# Nanobody substitutions against a Cyanovirin-N domain-containing protein

A histidine stands out at this site, a polar ring on a strand surface rich in leucine and phenylalanine and bordered by small, polar loops. The target is a Cyanovirin-N domain-containing protein from Strophariaceae, possibly a single domain of it, and the binder is a 117-residue nanobody. All structures and binding effects here are inferred by computation, and none has been measured.

Target sequence: MDLITCDDINEAPGSLLQPRQAASVCGATCTTHCFTPSGGGPDPNECHVIADALRFDSQNIAPVFQIGNGTSNIVSLTFSSCTSFFLNQASTPLNYCRTDFANVIDFVAPNCQATQNAHGGLCLADDGRWFIQVQHS

Starting nanobody: QVQLAESGGGLVQPGGSLRLSCSASGGFSSILLLGWYRQAPGKQRELVASILGSEIGFTNYADSVKGRFTISRDNVEKRVYLEMNNLKPEDTAVYYCNAFKDLKFYWGQGTQVTVSS

In silico complex, binder last:
């Protein structure tokens, strides 16, 4: 069971100007699906480094980041054995919270490697517009 | 190294049906995401439908095609299909088969679908 929270710096997307047309998915839930083993998954500790970097960037750069819908529809982060990415399938850009991304990584990495004998996994948005994947780099 | 080839496009009257097919080679079993995109003149390429890997099986559809289009994949034949029913003039576009594997997107050459009387 997967839980995603957005921090208190929630940007109210409904009142924003139309030029961006990006929808906010901060705080949206997703469902985790673990992969089956095929050759080793990422070290969850190295995935946690990515999660901590996201939390640091949330406080020091911006709590929200944007994922495009064209050729820039993936945001990917890699540290050592771990690659984590957000893939946008929507027809518009999406805004997501760095702390939500961190929380998903910290859930998927240990739970899809320790408890289900799996090698990474993904968390699929309930409406299918996006997913976050954690995998060996 | 995924090679994609579309077929099934053509000219059809409003209300008609078409079935697009896309053959995929080069490691089909490891392809996480397969789908169909379309691009009408003067518009950005947009997702029409996608289907995740065999264990998940989740399908996603653009709002404009829900209830009319159905995506499916056949892992044995290494194909992905788009069943298009009740076609409308606004469905006119070049339809592209798409695969996502190893952090790379692969595209077919596209097939033209034209809906007009």
């Amino acid at each position: 069971m997967d839980l995603i929270t957005c921090d208190d710096i929630n940007e109210a997307p409904g009142s924003l100007l139309q030029p961006r047309q990006a929808a906010s998915v901060c705080g949206a839930t997703c469902t985790t699906h673990c992969f089956t083993p095929s050759g080793g998954g990422p070290d969850p500790n190295e995935c946690h480094v990515i999660a901590d970097a996201l939390r640091f960037d949330s406080q020091n750069i911006a709590p929200v980041f944007q994922i495009g819908n064209g050729t820039s529809n993936i945001v990917s982060l890699t540290f050592s054995s771990c690659t984590s990415f957000f893939l946008n399938q929507a027809s518009t850009p999406l805004n997501y919270c760095r702390t939500d991304f961190a929380n998903v990584i910290d859930f998927v990495a240990p739970n899809c490697q320790a408890t289900q004998n799996a090698h990474g996994g993904l968390c699929l948005a309930d409406d299918g517009r996006w997913f976050i994947q954690v995998q060996h780099s | 190294q995924v090679q994609l080839a579309e077929s099934g496009g053509g000219l059809v009257q409003p209300g008609g049906s078409l079935r697009l097919s896309c053959s995929a080679s080069g490691g089909f079993s490891s392809i996480l995401l397969l789908g169909w995109y379309r691009q009408a003149p003067g518009k950005q390429r947009e997702l029409v439908a996608s289907i995740l890997g065999s264990e998940i099986g989740f399908t996603n559809y653009a709002d404009s095609v829900k209830g009319r289009f159905t995506i499916s994949r056949d892992n044995v034949e290494k194909r992905v299909y788009l069943e298009m029913n009740n076609l409308k003039p606004e469905d006119t576009a070049v339809y592209y088969c798409n695969a996502f594997k190893d952090l790379k997107f692969y595209w077919g050459q596209g097939t033209q679908v034209t809906v007009s009387s």

Numbering runs sequentially along each chain and follows no antibody scheme. Every substitution is in the binder, and each candidate is compared with the template, the best design so far.

## Candidate 1: Ile56His and Leu103Glu

Ile56His with Leu103Glu is computed to be strongly unfavorable. In the template, Ile56 in CDR2 rests against target His33 and Leu122, while Leu103 in CDR3 covers target Phe85. The candidate cannot be placed reliably, so its contacts are unknown. Both substitutions add polarity at hydrophobic contacts, and either could be responsible.

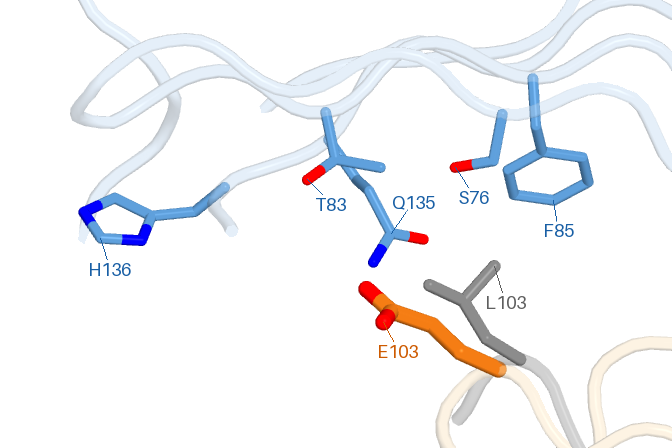
Leu103Glu is overlaid on the template's pose near target Ser76, Thr83 and Phe85, with the old side chain gray, the new one orange and target residues blue. In every panel, a dashed line is a polar contact in that particular model; the description keeps to bonds found in a majority of the models.

## Candidate 2: Phe58Met and Leu103Asn

The computed effect of Phe58Met and Leu103Asn is also very unfavorable, with no dependable binding pose. Phe58 in CDR2 normally lies over target Leu124 and Gly128. Methionine gives up that flat ring, and asparagine offers target Phe85 less nonpolar surface than leucine does. Their effects cannot be separated.

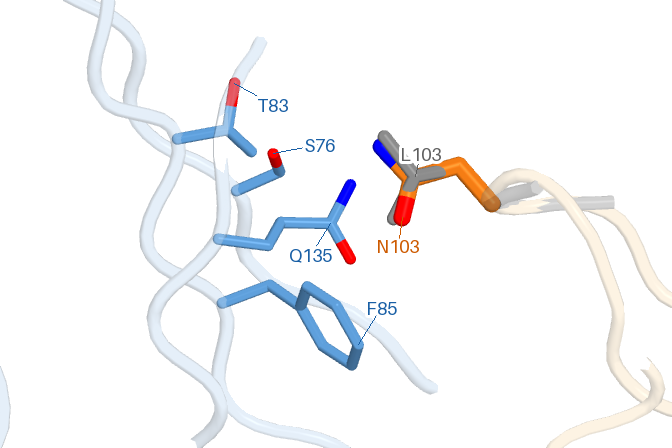
Leu103Asn is overlaid on the template's pose beside target Ser76, Thr83 and Phe85.

## Candidate 3: Leu33Gln and Phe105Leu

Together, Leu33Gln and Phe105Leu are computed to be highly unfavorable. Leu33 in CDR1 touches target Gln89, and Phe105 in CDR3 spans target Asn73, Ile74 and Leu87. No trustworthy pose emerges. A smaller residue at 105 may leave that patch uncovered, though the added polarity at 33 could matter as much.

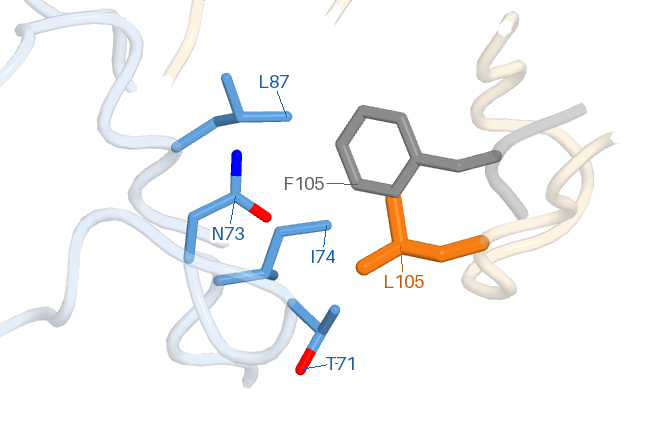
Phe105Leu is shown with target Thr71, Asn73, Ile74 and Leu87.

## Candidate 4: Leu103Trp

Leu103Trp alone is computed to be sharply unfavorable. Leucine contacts target Phe85, whereas the tryptophan variant has no reliable placement. Hydrophobicity is evidently not enough here, and the broad, rigid indole may be difficult to fit.

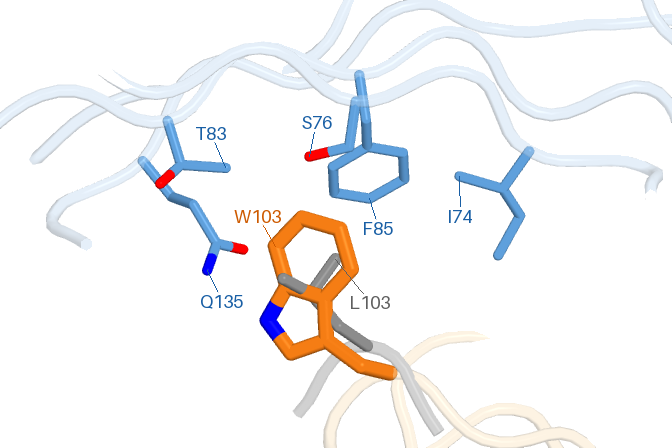
Leu103Trp is shown among target Ile74, Ser76, Thr83 and Phe85.

## Candidate 5: Leu32Met and Leu103His

Combining Leu32Met with Leu103His is computed to be unfavorable by a wide margin. Leu32 in CDR1 sits against target Leu122 and Phe131, and Leu103 against target Phe85. The candidate's pose is too uncertain to show whether the flexible methionine or the polar imidazole is at fault. The starting design remains the template.

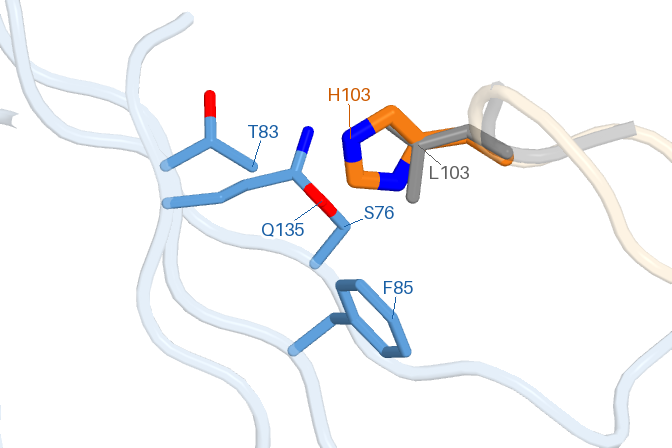
Leu103His is overlaid on the template's pose near target Ser76, Thr83 and Phe85.

## Candidate 6: Leu52Phe

Leu52Phe is computed to be favorable. Leucine at this CDR2 position reaches target Leu124, and phenylalanine keeps that contact while extending to target Phe131. The larger ring probably fills this hydrophobic patch better. Elsewhere, binder Phe58 gains target Asp127, and binder Leu33 leaves target Gln89. Phe52 is carried into the template.

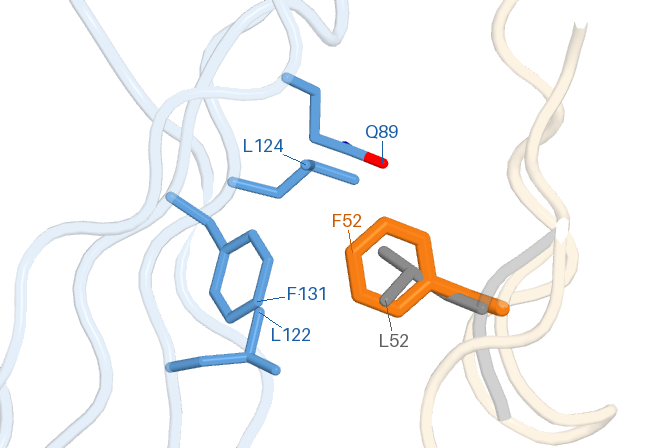
Leu52Phe is shown with target Gln89, Leu122, Leu124 and Phe131.

## Candidate 7: Phe52Met and Leu103Tyr

The pairing of Phe52Met and Leu103Tyr is computed to be unfavorable. Met52 still meets target Leu124 and Phe131. Tyr103 keeps target Phe85, adds target Ile74 and Ser76, and hydrogen-bonds to that serine, while binder Leu33 loses a contact with target Phe131. The added contacts do not explain the decline; losing the rigid ring at 52 is one possible cause. The template is unchanged.

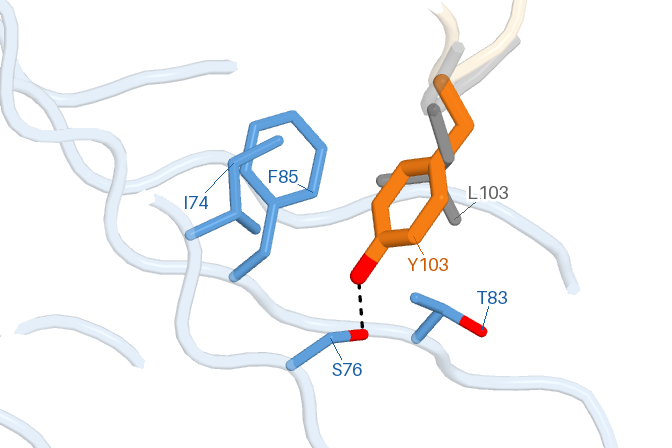
Leu103Tyr is shown beside target Ile74, Ser76, Thr83 and Phe85.

## Candidate 8: Ser50Tyr and Ile56Asn

Ser50Tyr plus Ile56Asn is computed to be severely unfavorable, leaving the binding pose unresolved. Ser50 in CDR2 hydrogen-bonds to target Gln89, and tyrosine would hold its hydroxyl much farther out. Asn56 puts an amide where isoleucine meets target His33 and Leu122. Crowding, lost hydrophobic contact or both may contribute.

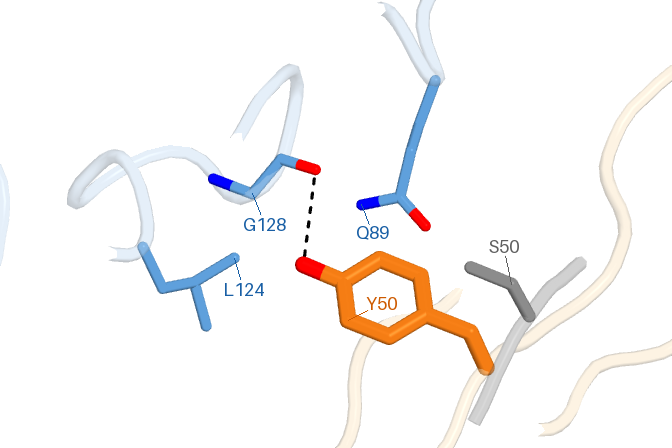
Ser50Tyr is shown with target Gln89, Leu124 and Gly128.

## Candidate 9: Phe58Leu and Phe100Val

Phe58Leu and Phe100Val are computed to be about neutral, although the pose shifts. Position 58 trades target Leu124, Asp127 and Gly128 for target His33. In CDR3, Phe100 covers target Ile74, Phe85 and Leu87, of which valine retains only Leu87.

New contacts may compensate: binder Leu32 reaches target Phe85, binder Ile56 reaches target Phe35, and binder Asn60 hydrogen-bonds to the backbone of target Gly128. Neither substitution is kept.

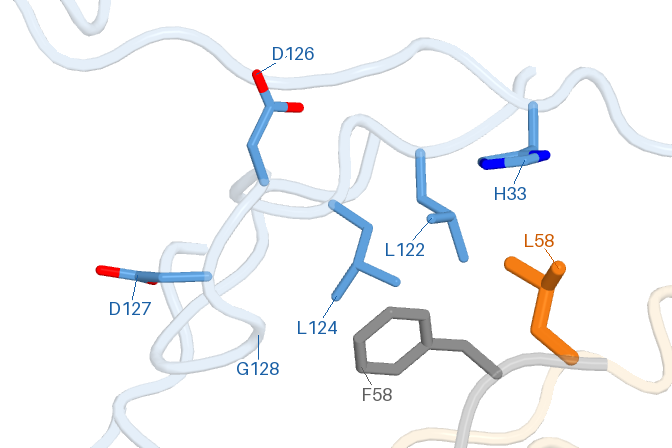
Phe58Leu is shown near target His33, Leu124, Asp127 and Gly128.

## Candidate 10: Phe58His and Phe105Tyr

Phe58His with Phe105Tyr is computed to be strongly favorable. His58 keeps target Leu124 and Gly128 but no longer touches target Asp127. Phe105 contacts target Ile74 and Leu87 in the template; tyrosine keeps Ile74, releases Leu87 and hydrogen-bonds to target Asn73. Binder framework residue Trp107 also gains target Thr71.

Both positions lie where hydrophobic strands meet polar loops, which may suit rings bearing a polar group. The credit cannot be divided, and both substitutions join the template.

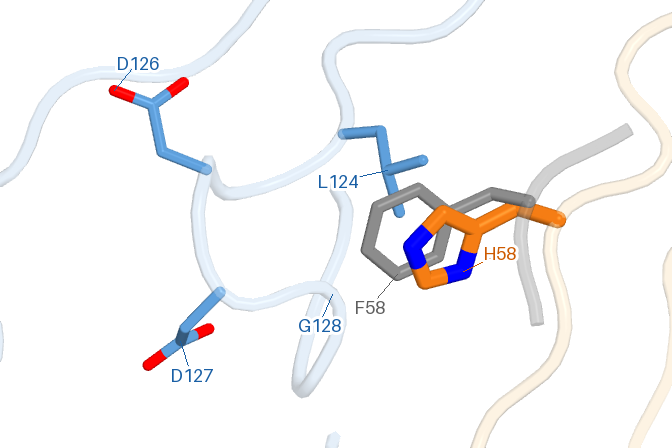
Phe58His is shown with target Leu124, Asp126, Asp127 and Gly128.

## Candidate 11: Phe52Tyr and Tyr105Arg

For Phe52Tyr and Tyr105Arg, the computed effect is very unfavorable, and no credible pose is found. Phe52 now lies against target Leu122, Leu124 and Phe131, where an added hydroxyl might lack a partner. Arginine replaces the ring that touches target Ile74 and bonds to target Asn73 with a flexible, charged chain. Either change could disrupt the interface.

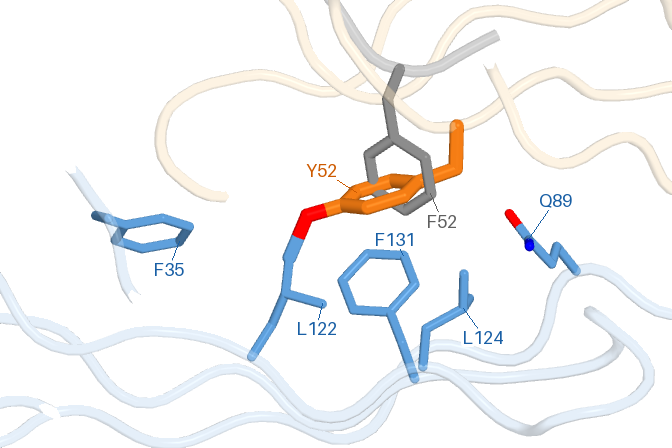
Phe52Tyr is shown among target Phe35, Leu122, Leu124 and Phe131.

## Candidate 12: Ile56Leu and Leu103Glu

Ile56Leu with Leu103Glu is computed to make little difference, so the template stays. Leu56 preserves isoleucine's contacts with target His33 and Leu122. Glu103 still touches target Phe85 and adds a hydrogen bond to target Ser76. Glutamate can therefore be accommodated, which casts suspicion on His56 in candidate 1, although that candidate had a different template.

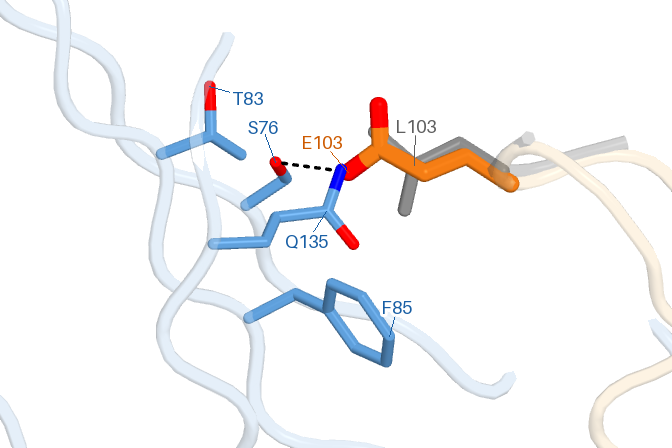
Leu103Glu is shown beside target Ser76, Thr83, Phe85 and Gln135.

## Candidate 13: Ser50His

On its own, Ser50His is computed to be highly unfavorable. Serine hydrogen-bonds to target Gln89, and with histidine the nanobody cannot be positioned with any certainty. Read alongside Ser50Tyr, this suggests that the position has room for a small polar group but not a ring.

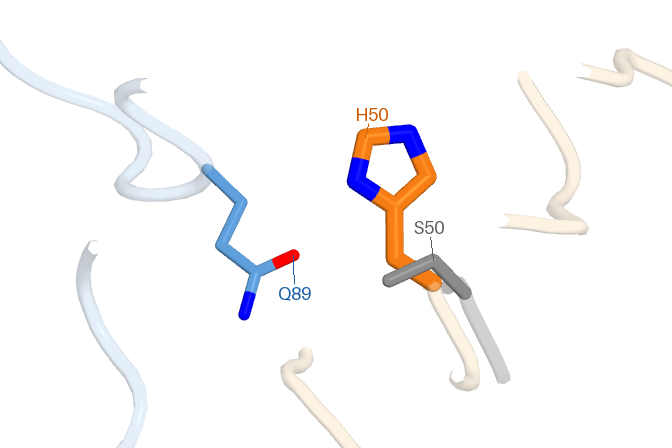
Ser50His is shown next to target Gln89.

## Candidate 14: Leu32Asp and Phe100Leu

Leu32Asp and Phe100Leu are jointly computed to be favorable. In the current template, Leu32 touches target Phe131 and Gln133; aspartate exchanges these contacts for a hydrogen bond to Gln133. Leu100 keeps target Ile74 but gives up target Phe85 and Leu87, while binder Leu103 gains target Ser76.

A carboxylate is a good acceptor for a glutamine amide, and the new bond may outweigh the lost packing. Neither substitution is tested alone, and both enter the template.

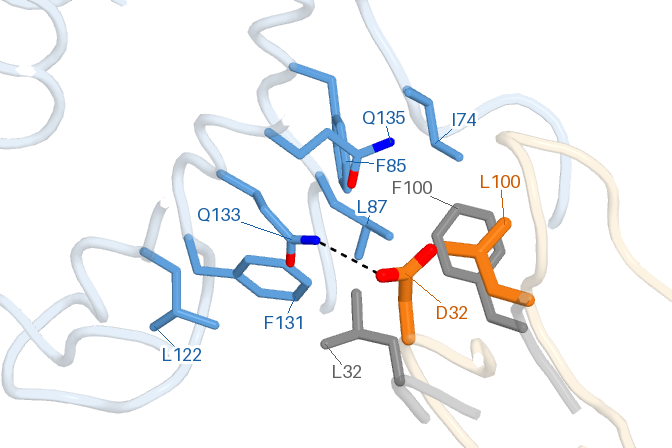
Leu32Asp and Phe100Leu are shown with target Ile74, Phe85, Leu87, Phe131 and Gln133.

## Candidate 15: Phe52Leu and Tyr105Phe

Restoring two starting residues through Phe52Leu and Tyr105Phe is computed to be unfavorable. Leu52 retains target Leu122 and Phe131 but loses target Leu124. Phe105 keeps target Ile74, but its contact and hydrogen bond with target Asn73 disappear. Both losses fit the earlier results, though their shares are unknown. Neither substitution is kept.

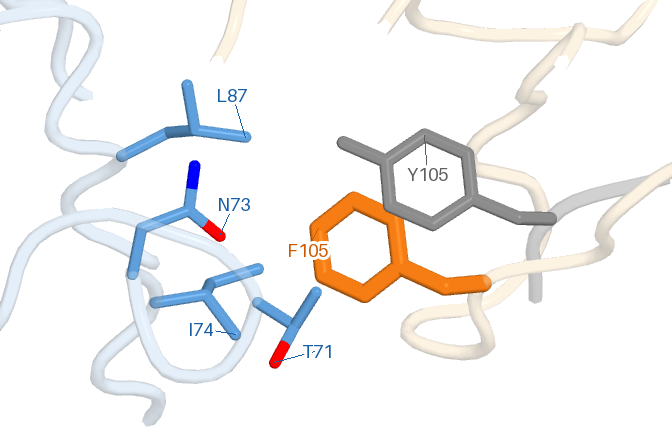
Tyr105Phe is shown with target Thr71, Asn73, Ile74 and Leu87.

## The overall best design

Candidate 14 is the best design, carrying Leu32Asp, Leu52Phe, Phe58His, Phe100Leu and Phe105Tyr. It is computed to be far more favorable than the start, and its interface is predicted with confidence.

Final nanobody: QVQLAESGGGLVQPGGSLRLSCSASGGFSSIDLLGWYRQAPGKQRELVASIFGSEIGHTNYADSVKGRFTISRDNVEKRVYLEMNNLKPEDTAVYYCNALKDLKYYWGQGTQVTVSS

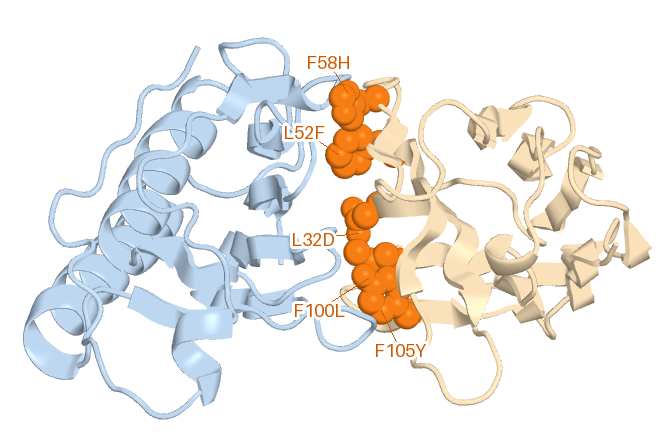
The final complex shows the target in pale blue and the binder in pale orange, with side chains that differ from the start as orange spheres.

## What this target wants from a binder

The predictions favor hydrophobic side chains over the target's strands. Phenylalanine at binder position 52 covers target Leu122, Leu124 and Phe131, and is the only gain isolated by a single substitution. Aliphatic residues suit binder position 33 against target Leu87 and Phe131, 56 against target His33 and Leu122, 100 against target Ile74, and 103 against target Phe85, although glutamate can be tolerated at 103.

Around these, the predictions favor well-placed polar groups: binder Ser50 bonded to target Gln89, binder Tyr105 to target Asn73, and binder Asp32 to target Gln133, with binder His58 resting on target Leu124. Support for Asp32, His58, Leu100 and Tyr105 comes only from paired substitutions. The binder framework completes the interface, with Tyr37 at target Gly70, Leu47 and Asn60 at target Gln89, and Trp107 at target Thr71.

The clearest things to avoid in the binder are a ring at 50 and tryptophan at 103. Polar residues at 56, tyrosine at 52, and leucine or arginine at 105 are also suspect, though each appears only alongside another change. An added hydrogen bond does not by itself ensure stronger predicted binding.